Editing a minibinder against a Streptomyces anti-anti-sigma factor

The starting design is a 65-residue minibinder that lays two helices across a mostly helical face of its target, an anti-anti-sigma factor from Streptomyces. Every structure and binding effect here is computed, not measured.

Target sequence: MSQGRRHLTITTVVDAEECAVLRVAGELDVHAERQFLDESGAVIAAGHRFLVLDLTALRFCDSRGLNCLLALEWLCRRMNGRLLLASLGVRVLHVLLVTRAVDALACFPTVGHALAAVPVEIRPAWPPGGTASADGGMITGADGNGGVSRDGSDSGGDDDGVKTGDTDTRRSYDQ

Starting design: QLRFDEEEDERFYEAMLRLFRAMIKKLIKNGLISPDEIPEEFEAFRRNYRLLRRIFRGIARRAQR

The two are predicted to dock like this:
Amino acid sequence: MSQGRRHLTITTVVDAEECAVLRVAGELDVHAERQFLDESGAVIAAGHRFLVLDLTALRFCDSRGLNCLLALEWLCRRMNGRLLLASLGVRVLHVLLVTRAVDALACFPTVGHALAAVPVEIRPAWPPGGTASADGGMITGADGNGGVSRDGSDSGGDDDGVKTGDTDTRRSYDQ
Amino acid sequence: QLRFDEEEDERFYEAMLRLFRAMIKKLIKNGLISPDEIPEEFEAFRRNYRLLRRIFRGIARRAQR
């Protein structure tokens, strides 16, 4: 517990037969290199030849990180699948652009967009658990519609109502 | 299907190496690494390739059973 802070965290969000979605959070560099390749490689070796990386929380990626992504892409290709990168932040996306890595690594705005590139026959539902709800949620106007939305306003962005605190004052790589 | 083939493995390695060299040049040009780091970057590339090869050979061996 006291050693729970990790440089890189990888979480399996979807585990379908030939497709997986992994959330990768933190910094992808020399310190995370072995962990990333071991864990992602194991997922591919289990049969997930289409691998989507949700990179929403990836804050840093340098030359070692790029090497890792390229290595993983080639493994997916050897398995007749693909590596699909989703939701890259501006800083990391800039690195891929200036190095022309985007010519070798497929990048998508969201996980949903990335999953659309997976063959429909093996494409998992997204978000997880939505398939049954989607079917039962289809309203024809006759099944107990006690009401369409009454408050019309869903202002989903102001739920916490507070200004976002400064979440990033990392000085670990600042000398 | 999934089989380990020496010639295909060598073509795979050469393609990866070519791509990686091009990326290293861009990284240097943009000041993201220095030329002094090049030996370590290629050592890491070779190490990662050996890991990939090991992983793929294991998968191909299982598919053979």
């Amino acid at each position: 517990m006291s050693q729970g802070r990790r440089h890189l965290t990888i979480t399996t969000v979807v585990d379908a037969e030939e497709c997986a979605v992994l959330r990768v959070a933190g910094e992808l560099d020399v310190h995370a290199e072995r962990q990333f390749l071991d864990e992602s490689g194991a997922v591919i070796a289990a049969g997930h030849r289409f691998l989507v990386l949700d990179l929403t929380a990836l804050r840093f990626c340098d030359s070692r990180g790029l090497n890792c992504l390229l290595a993983l892409e080639w493994l997916c290709r050897r398995m007749n699948g693909r590596l699909l990168l989703a939701s890259l932040g501006v800083r990391v996306l800039h690195v891929l652009l200036v190095t022309r890595a985007v010519d070798a690594l497929a990048c998508f705005p969201t996980v949903g967009h990335a999953l659309a590139a997976v063959p429909v026959e093996i494409r998992p539902a997204w978000p997880p658990g939505g398939t049954a709800s989607a079917d039962g949620g289809m309203i024809t106007g006759a099944d107990g519609n006690g009401g369409v939305s009454r408050d019309g306003s869903d202002s989903g962005g102001d739920d916490d109502g507070v200004k976002t605190g400064d979440t990033d004052t990392r000085r670990s790589y600042d000398q | 299907q999934l089989r380990f083939d020496e010639e295909e493995d060598e073509r795979f390695y050469e393609a990866m190496l070519r791509l990686f060299r091009a990326m290293i040049k861009k990284l240097i040009k943009n000041g993201l690494i220095s030329p002094d780091e090049i030996p370590e970057e290629f050592e890491a590339f070779r190490r990662n390739y050996r890991l990939l090869r090991r992983i793929f050979r294991g998968i191909a061996r299982r598919a053979q059973r």

The binder's first helix runs from the target's Trp74 and Arg78, past Leu70 and Leu66, to Thr99. Its second helix pairs Glu41 and Arg47 with the target's Arg64 and Glu33, then rests hydrophobic side chains on the target's Leu37, Ala71, Leu75 and Met79. Each trial edits the working design, meaning the best binder so far, and is compared with it.

Does the D9W+F12A variant bind less well than the starting design?

Prediction: Yes, much less well. The binder's Phe12 lies against the target's Trp74 and Arg78, whereas alanine reaches only Trp74. Binder position 9 trades a glancing contact with Arg78 for packing on Trp74. Leaving Arg78 uncovered may hurt, though either edit could be responsible.

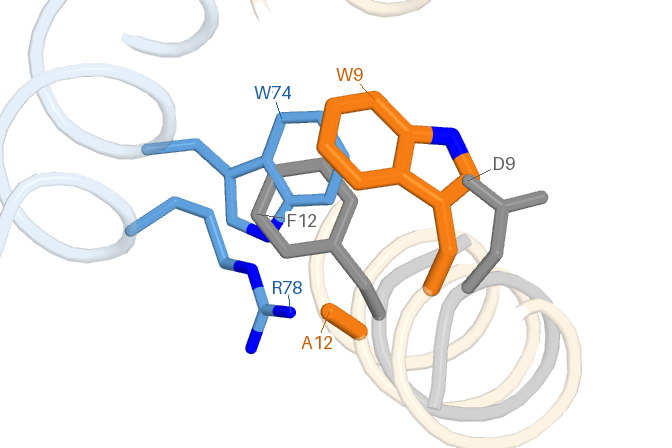
F12A and D9W beside Trp74 and Arg78, with old side chains in gray, new ones in orange and target residues in blue. Each close-up shows one of several predicted models, with close polar atoms joined by dashes; only those that persist from model to model count as bonds in the text.

Would R47Y+L51H bind better or worse than the working design?

Prediction: Far worse. The variant has no reliable placement on the target. The edits remove the charge that pairs with the target's Glu33 and put a polar ring where leucine met the target's Leu37, both plausible costs.

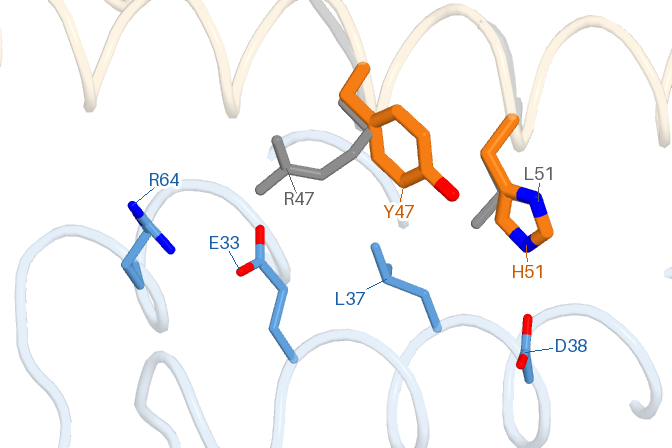
L51H and R47Y, overlaid on the earlier pose, near the target's Glu33, Leu37 and Arg64.

Is binding lower or higher after M23R+R46Y+N48V?

Prediction: Higher. The binder's Arg23 keeps methionine's contacts with the target's Leu66 and Leu70, reaches Thr99 and hydrogen-bonds to Asn67. Arginine's greasy stem and polar tip seem suited to this mixed patch, although no edit is tested alone. The binder's Val48 swaps hydrogen bonds to the target's Glu33 and Asn67 for packing on Glu33 and Leu37. Binder Phe20 also leaves Asn67, and position 46 has no lasting contact either way. All three edits carry forward.

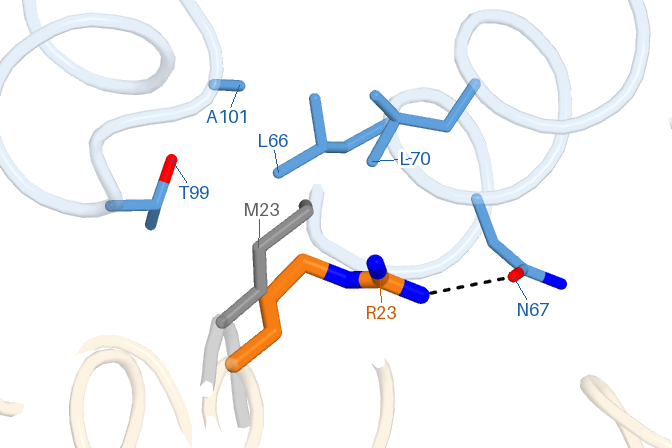
M23R among the target's Leu66, Asn67, Leu70 and Thr99.

Is K26R+V48S something I'd regret ordering, going by modelled binding?

Prediction: No, it improves binding. The binder's Ser48 gives up valine's packing and restores a hydrogen bond to the target's Asn67. Its Arg26 lies on the target's Thr99 and Arg100 as lysine did, despite coming near Arg100's positive charge. The hydrogen bond may help, but the binder also shifts, so the cause is uncertain. Both edits join the working design.

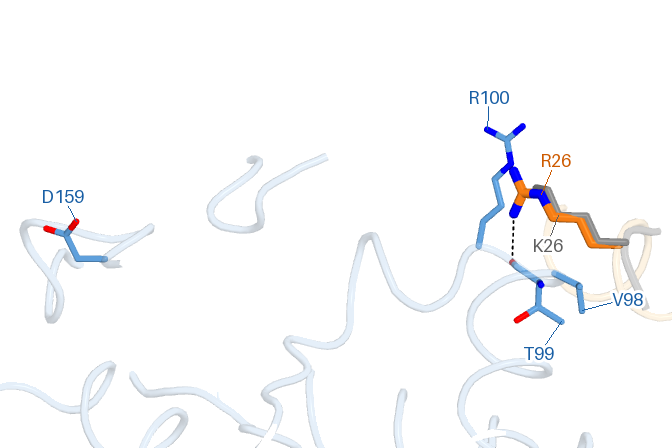
K26R beside the target's Val98, Thr99 and Arg100.

How does A44G+L52R+I59L compare with the working design in predicted affinity?

Prediction: It falls far short. No dependable pose emerges. The binder's Leu52 had nestled against the target's Ala71 and Leu75, an unpromising place for a charge. Glycine may also loosen the binder's helix beside the target's Arg64 and Asn67, while I59L reshapes a side chain that met the target's Ala45 and Met79.

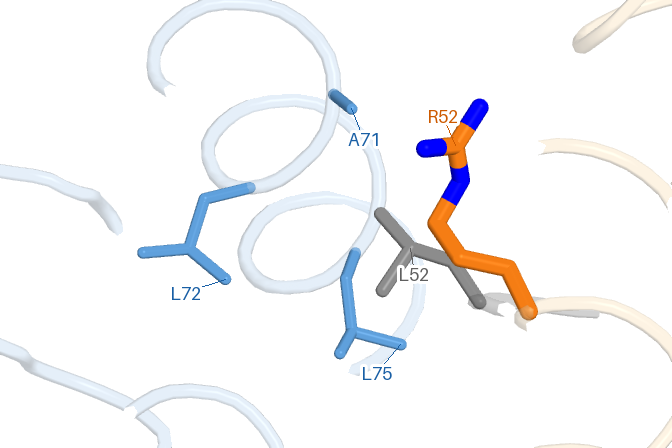
L52R, overlaid on the earlier pose, with the target's Ala71, Leu72 and Leu75.

Does R23P+L51V bind less well than the working design?

Prediction: Yes, by a wide margin. Where this variant sits is uncertain. Proline tends to break helices and cannot reproduce arginine's hydrogen bond to the target's Asn67, and valine offers less reach toward the target's Leu37.

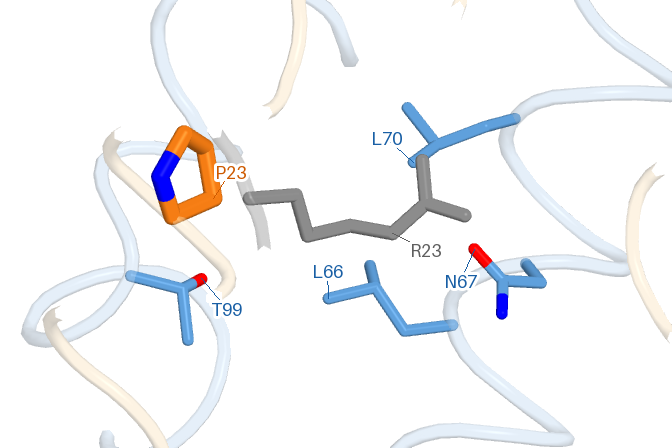
R23P with the target's Leu66, Asn67 and Leu70.

Would R23Y+F56V bind better or worse than the working design?

Prediction: Much worse. With no trustworthy pose, only the old contacts offer clues. A rigid tyrosine may not fit where the binder's Arg23 spans the target's Leu66, Asn67 and Leu70. Valine is probably too small to replace the binder's Phe56 across the target's Leu75, Arg78 and Met79.

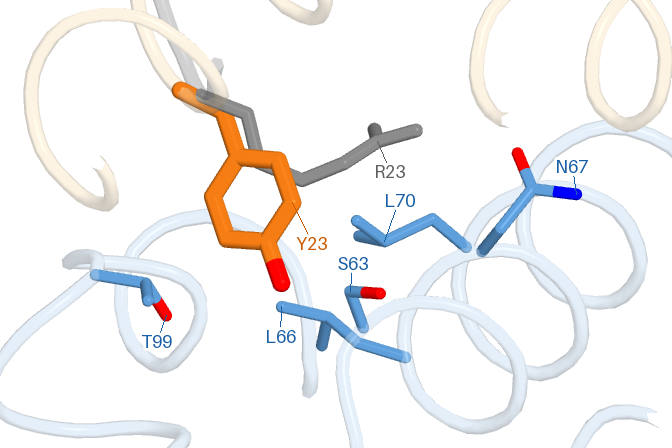
R23Y, overlaid on the earlier pose, near the target's Leu66, Asn67 and Leu70.

Is binding lower or higher after L2P+F12V+F45I?

Prediction: Far lower. The binder's Val12 keeps the target's Trp74 but loses Arg78, while binder positions 2 and 45 touch what they did before. The pose shifts, the binder's Met16 slides from Trp74 to the target's Ala71, and its Arg23 and Ala44 lose their hydrogen bonds to the target's Asn67. These knock-on losses may matter as much as the local one.

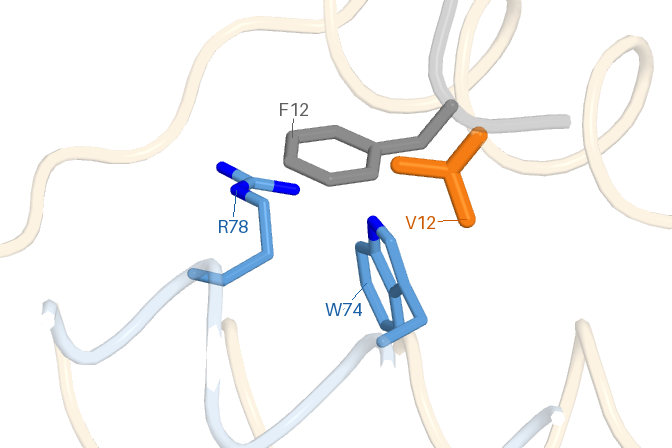
F12V by the target's Trp74 and Arg78, with the old binder overlaid on the new pose.

Would I regret ordering L2V+D9A+I55R, as far as computed binding goes?

Prediction: Probably; binding gets much worse. The variant finds no convincing position. In the working design, Asp9 forms a salt bridge with the target's Arg78, which alanine cannot do, and Ile55 sits against the target's Gly41, where arginine may be crowded. L2V also shortens a side chain touching the target's Met79.

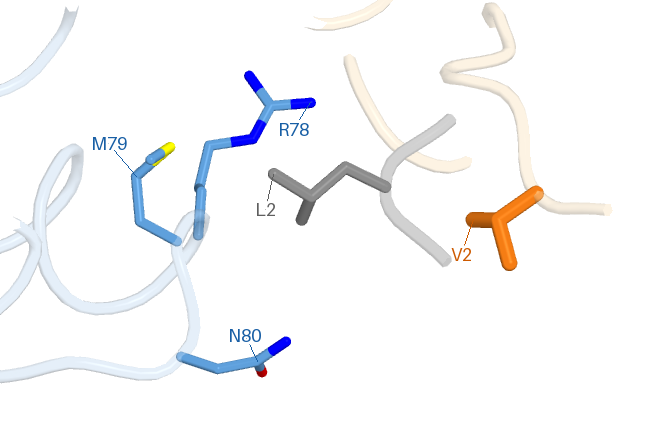
L2V, overlaid on the earlier pose, near the target's Arg78, Met79 and Asn80.

How does the expected affinity of E40K+A44E compare with the working design's?

Prediction: It falls short. The binder's Glu44 gains a salt bridge to the target's Arg64, but alanine's packing there and its backbone hydrogen bond to the target's Asn67 disappear. Binder position 40 stops brushing Arg64, and the binder adopts a different pose. An attractive charge pair apparently need not repay a rearrangement.

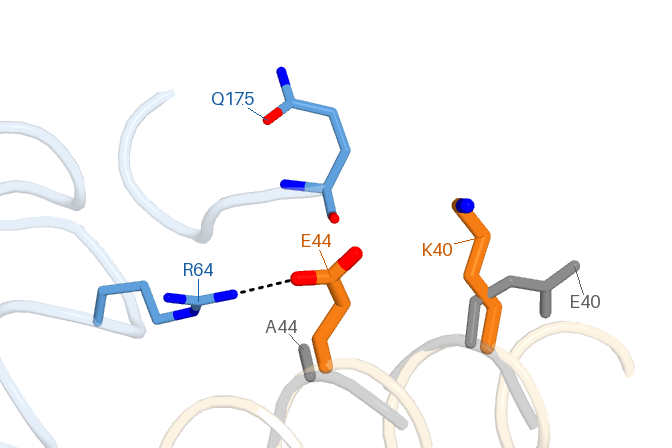
A44E and E40K with the target's Arg64 and Gln175, the old binder overlaid on the new pose.

Does N30K+A44L+F45H bind less well than the working design?

Prediction: Yes, far less well. The complex cannot be placed with confidence. The binder's Asn30 had hydrogen-bonded to the backbone of the target's Val98, a geometry lysine may miss, and leucine may be too bulky beside the target's Arg64. The binder's Phe45 only grazed the target, so its part is unclear.

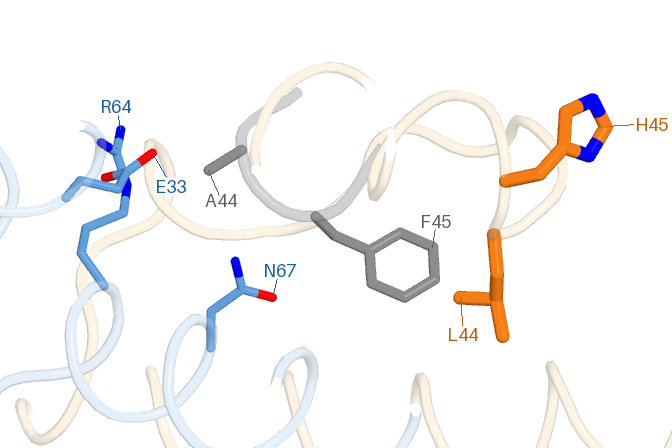
A44L and F45H, overlaid on the earlier pose, with the target's Glu33, Arg64 and Asn67.

Would D9N+R26Y bind better or worse than the working design?

Prediction: Far worse. No clear binding arrangement appears. Asparagine keeps aspartate's size but drops the charge that pairs with the target's Arg78. That may be the cost, or tyrosine may sit poorly against the target's Thr99 and Arg100.

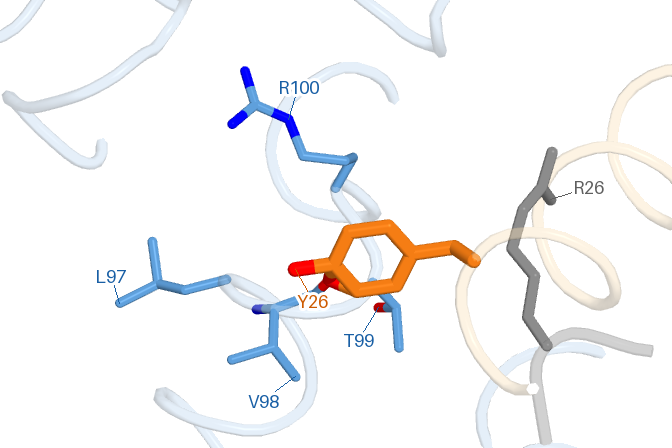
R26Y beside the target's Val98, Thr99 and Arg100.

Is binding lower or higher after N30L+L52R?

Prediction: Much lower. The pose is unresolved. Leucine's side chain cannot hydrogen-bond to the backbone of the target's Val98, and arginine again brings charge to the target's Ala71 and Leu75. Two poor results cast suspicion on L52R without isolating it.

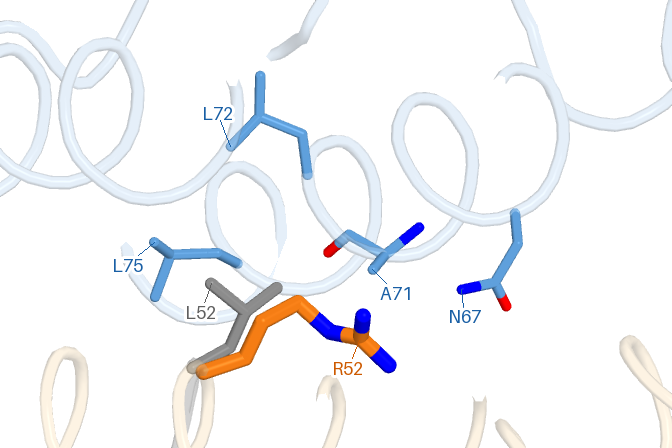
L52R, overlaid on the earlier pose, near the target's Asn67, Ala71, Leu72 and Leu75.

Is E40S+R47N an order I'd regret, judging by predicted binding?

Prediction: Probably; binding drops sharply. Neither new residue holds on to the target, and the salt bridge from the binder's Arg47 to the target's Glu33 is gone. The binder shifts, gaining contacts with the target's Glu33 and Arg34 but losing packing on Ser63, Arg78 and Val98. The bridge may help keep the whole binder aligned.

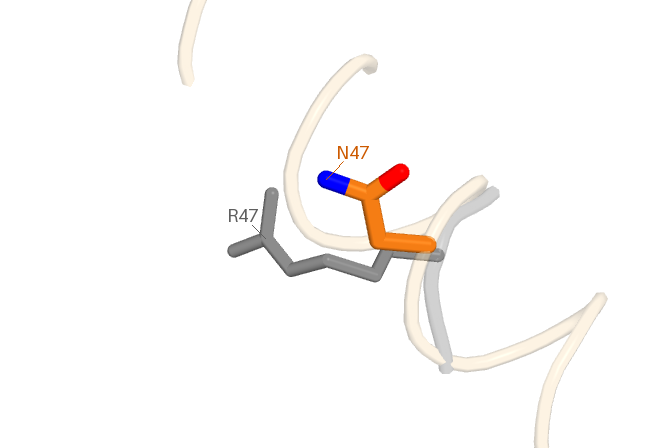
R47N, with the old binder overlaid on the new pose and no target residue near enough to draw.

How does A15V+M16W+L52V measure up to the working design in modelled affinity?

Prediction: It falls a long way short. Binder position 16 leaves the target's Trp74 for Asn67, Leu70 and Ala71, position 52 trades the target's Leu75 for Leu37, and position 15 stays off the interface. The pose shifts and the binder's Asp9 and Phe12 lose the target's Arg78, though its Glu8 picks up the salt bridge. Redistributing bulk may have unseated the helices.

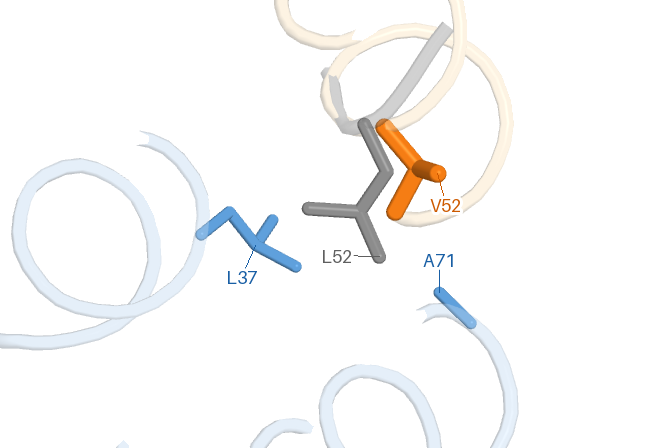
L52V by the target's Leu37 and Ala71, with the old binder overlaid on the new pose.

Does L2P+F12A+A44G bind less well than the working design?

Prediction: Yes, much less well. The binder's Pro2 still meets the target's Met79, but its Ala12 misses the target's Arg78 and its Gly44 only skims the surface. The salt bridge from binder Glu41 to target Arg64 also breaks, so the damage may come from both ends of the interface.

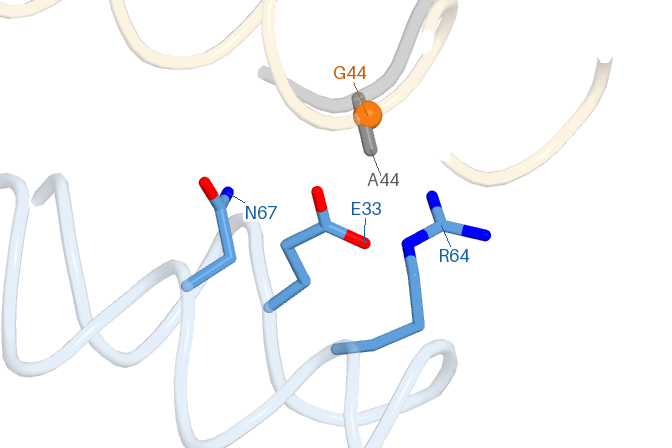
A44G with the target's Glu33, Arg64 and Asn67.

Would L19M+R26L bind better or worse than the working design?

Prediction: Neither; about the same. The binder's Leu26 still rests on the target's Thr99 and Arg100, without arginine's like charge, and its Met19 gains a contact with the target's Tyr173. Packing may therefore matter more than charge at position 26. Neither edit is kept.

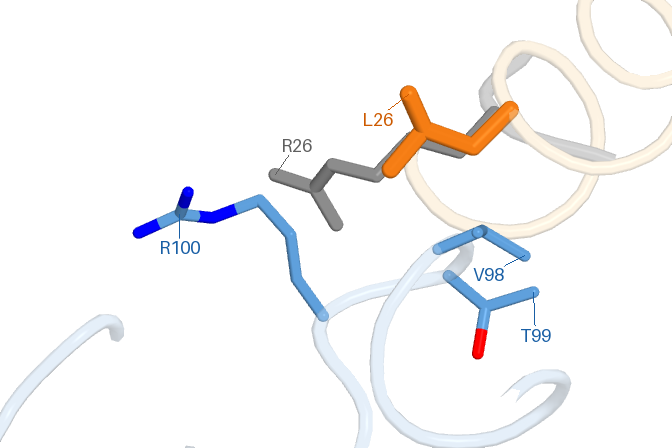
R26L beside the target's Val98, Thr99 and Arg100.

Is binding lower or higher after R26K+R47L+I59Y?

Prediction: Far lower. The pose shifts, the binder's Leu47 cannot form the salt bridge to the target's Glu33, and its Lys26 misses the target's Thr99. Its Tyr59 leaves the target's Met79 for Gly41 and a hydrogen bond to the backbone of Ala42. The missing bridge is a recurring suspect.

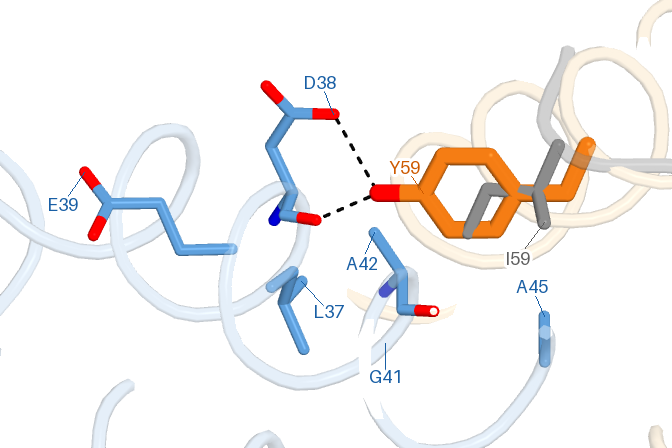
I59Y near the target's Gly41, Ala42 and Ala45, with the old binder overlaid on the new pose.

Would I regret ordering F12S+Y49M, on expected binding alone?

Prediction: No, it improves binding. The binder's Ser12 replaces phenylalanine's packing on the target's Trp74 and Arg78 with a hydrogen bond to Trp74. Its Met49 settles against the target's Ala71 and Trp74, where tyrosine made no lasting contact. Either gain could explain the result, and the ring at position 12 appears dispensable in this setting. Both edits are kept.

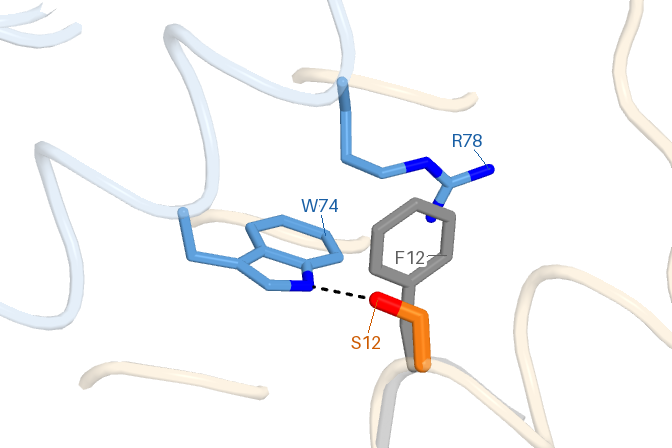
F12S with the target's Trp74 and Arg78.

The best design overall carries F12S+M23R+K26R+R46Y+N48S+Y49M. It is predicted to bind far better than the start, with a confidently modelled interface.

Final design: QLRFDEEEDERSYEAMLRLFRARIKRLIKNGLISPDEIPEEFEAFYRSMRLLRRIFRGIARRAQR

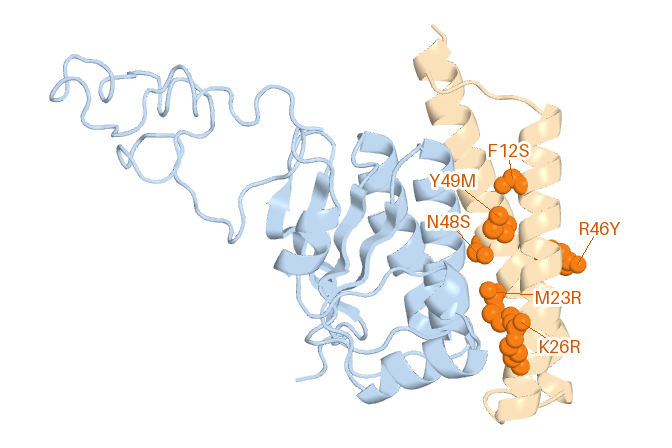
The final complex, with the target in pale blue, the binder in pale orange and side chains that differ from the start as orange spheres.

The predictions favor a binder that covers the target's Ala71, Trp74 and Leu75 with hydrophobic side chains, here Met16, Met49, Leu52 and Phe56. The binder's Leu51, Ile55 and Ile59 extend that cover over the target's Leu37, Gly41 and Ala45. Serine suits binder position 12 alongside Met49, whereas variants with alanine or valine there, tried without Met49, fare badly.

They also favor hydrogen bonds to the target's Asn67, from a long Arg23, a small Ser48 and the backbone of a compact Ala44. Around these, the binder's Asp9, Glu41 and Arg47 pair with the target's Arg78, Arg64 and Glu33, and its Asn30 holds the backbone of the target's Val98. Binder position 26 seems to accept arginine or leucine.

Because the edits come in groups, the warnings are inferences. The predictions argue against removing the charge at binder position 9 or 47, adding charge at 52 or 55, putting proline or tyrosine at 23, and replacing Asn30 or Ala44.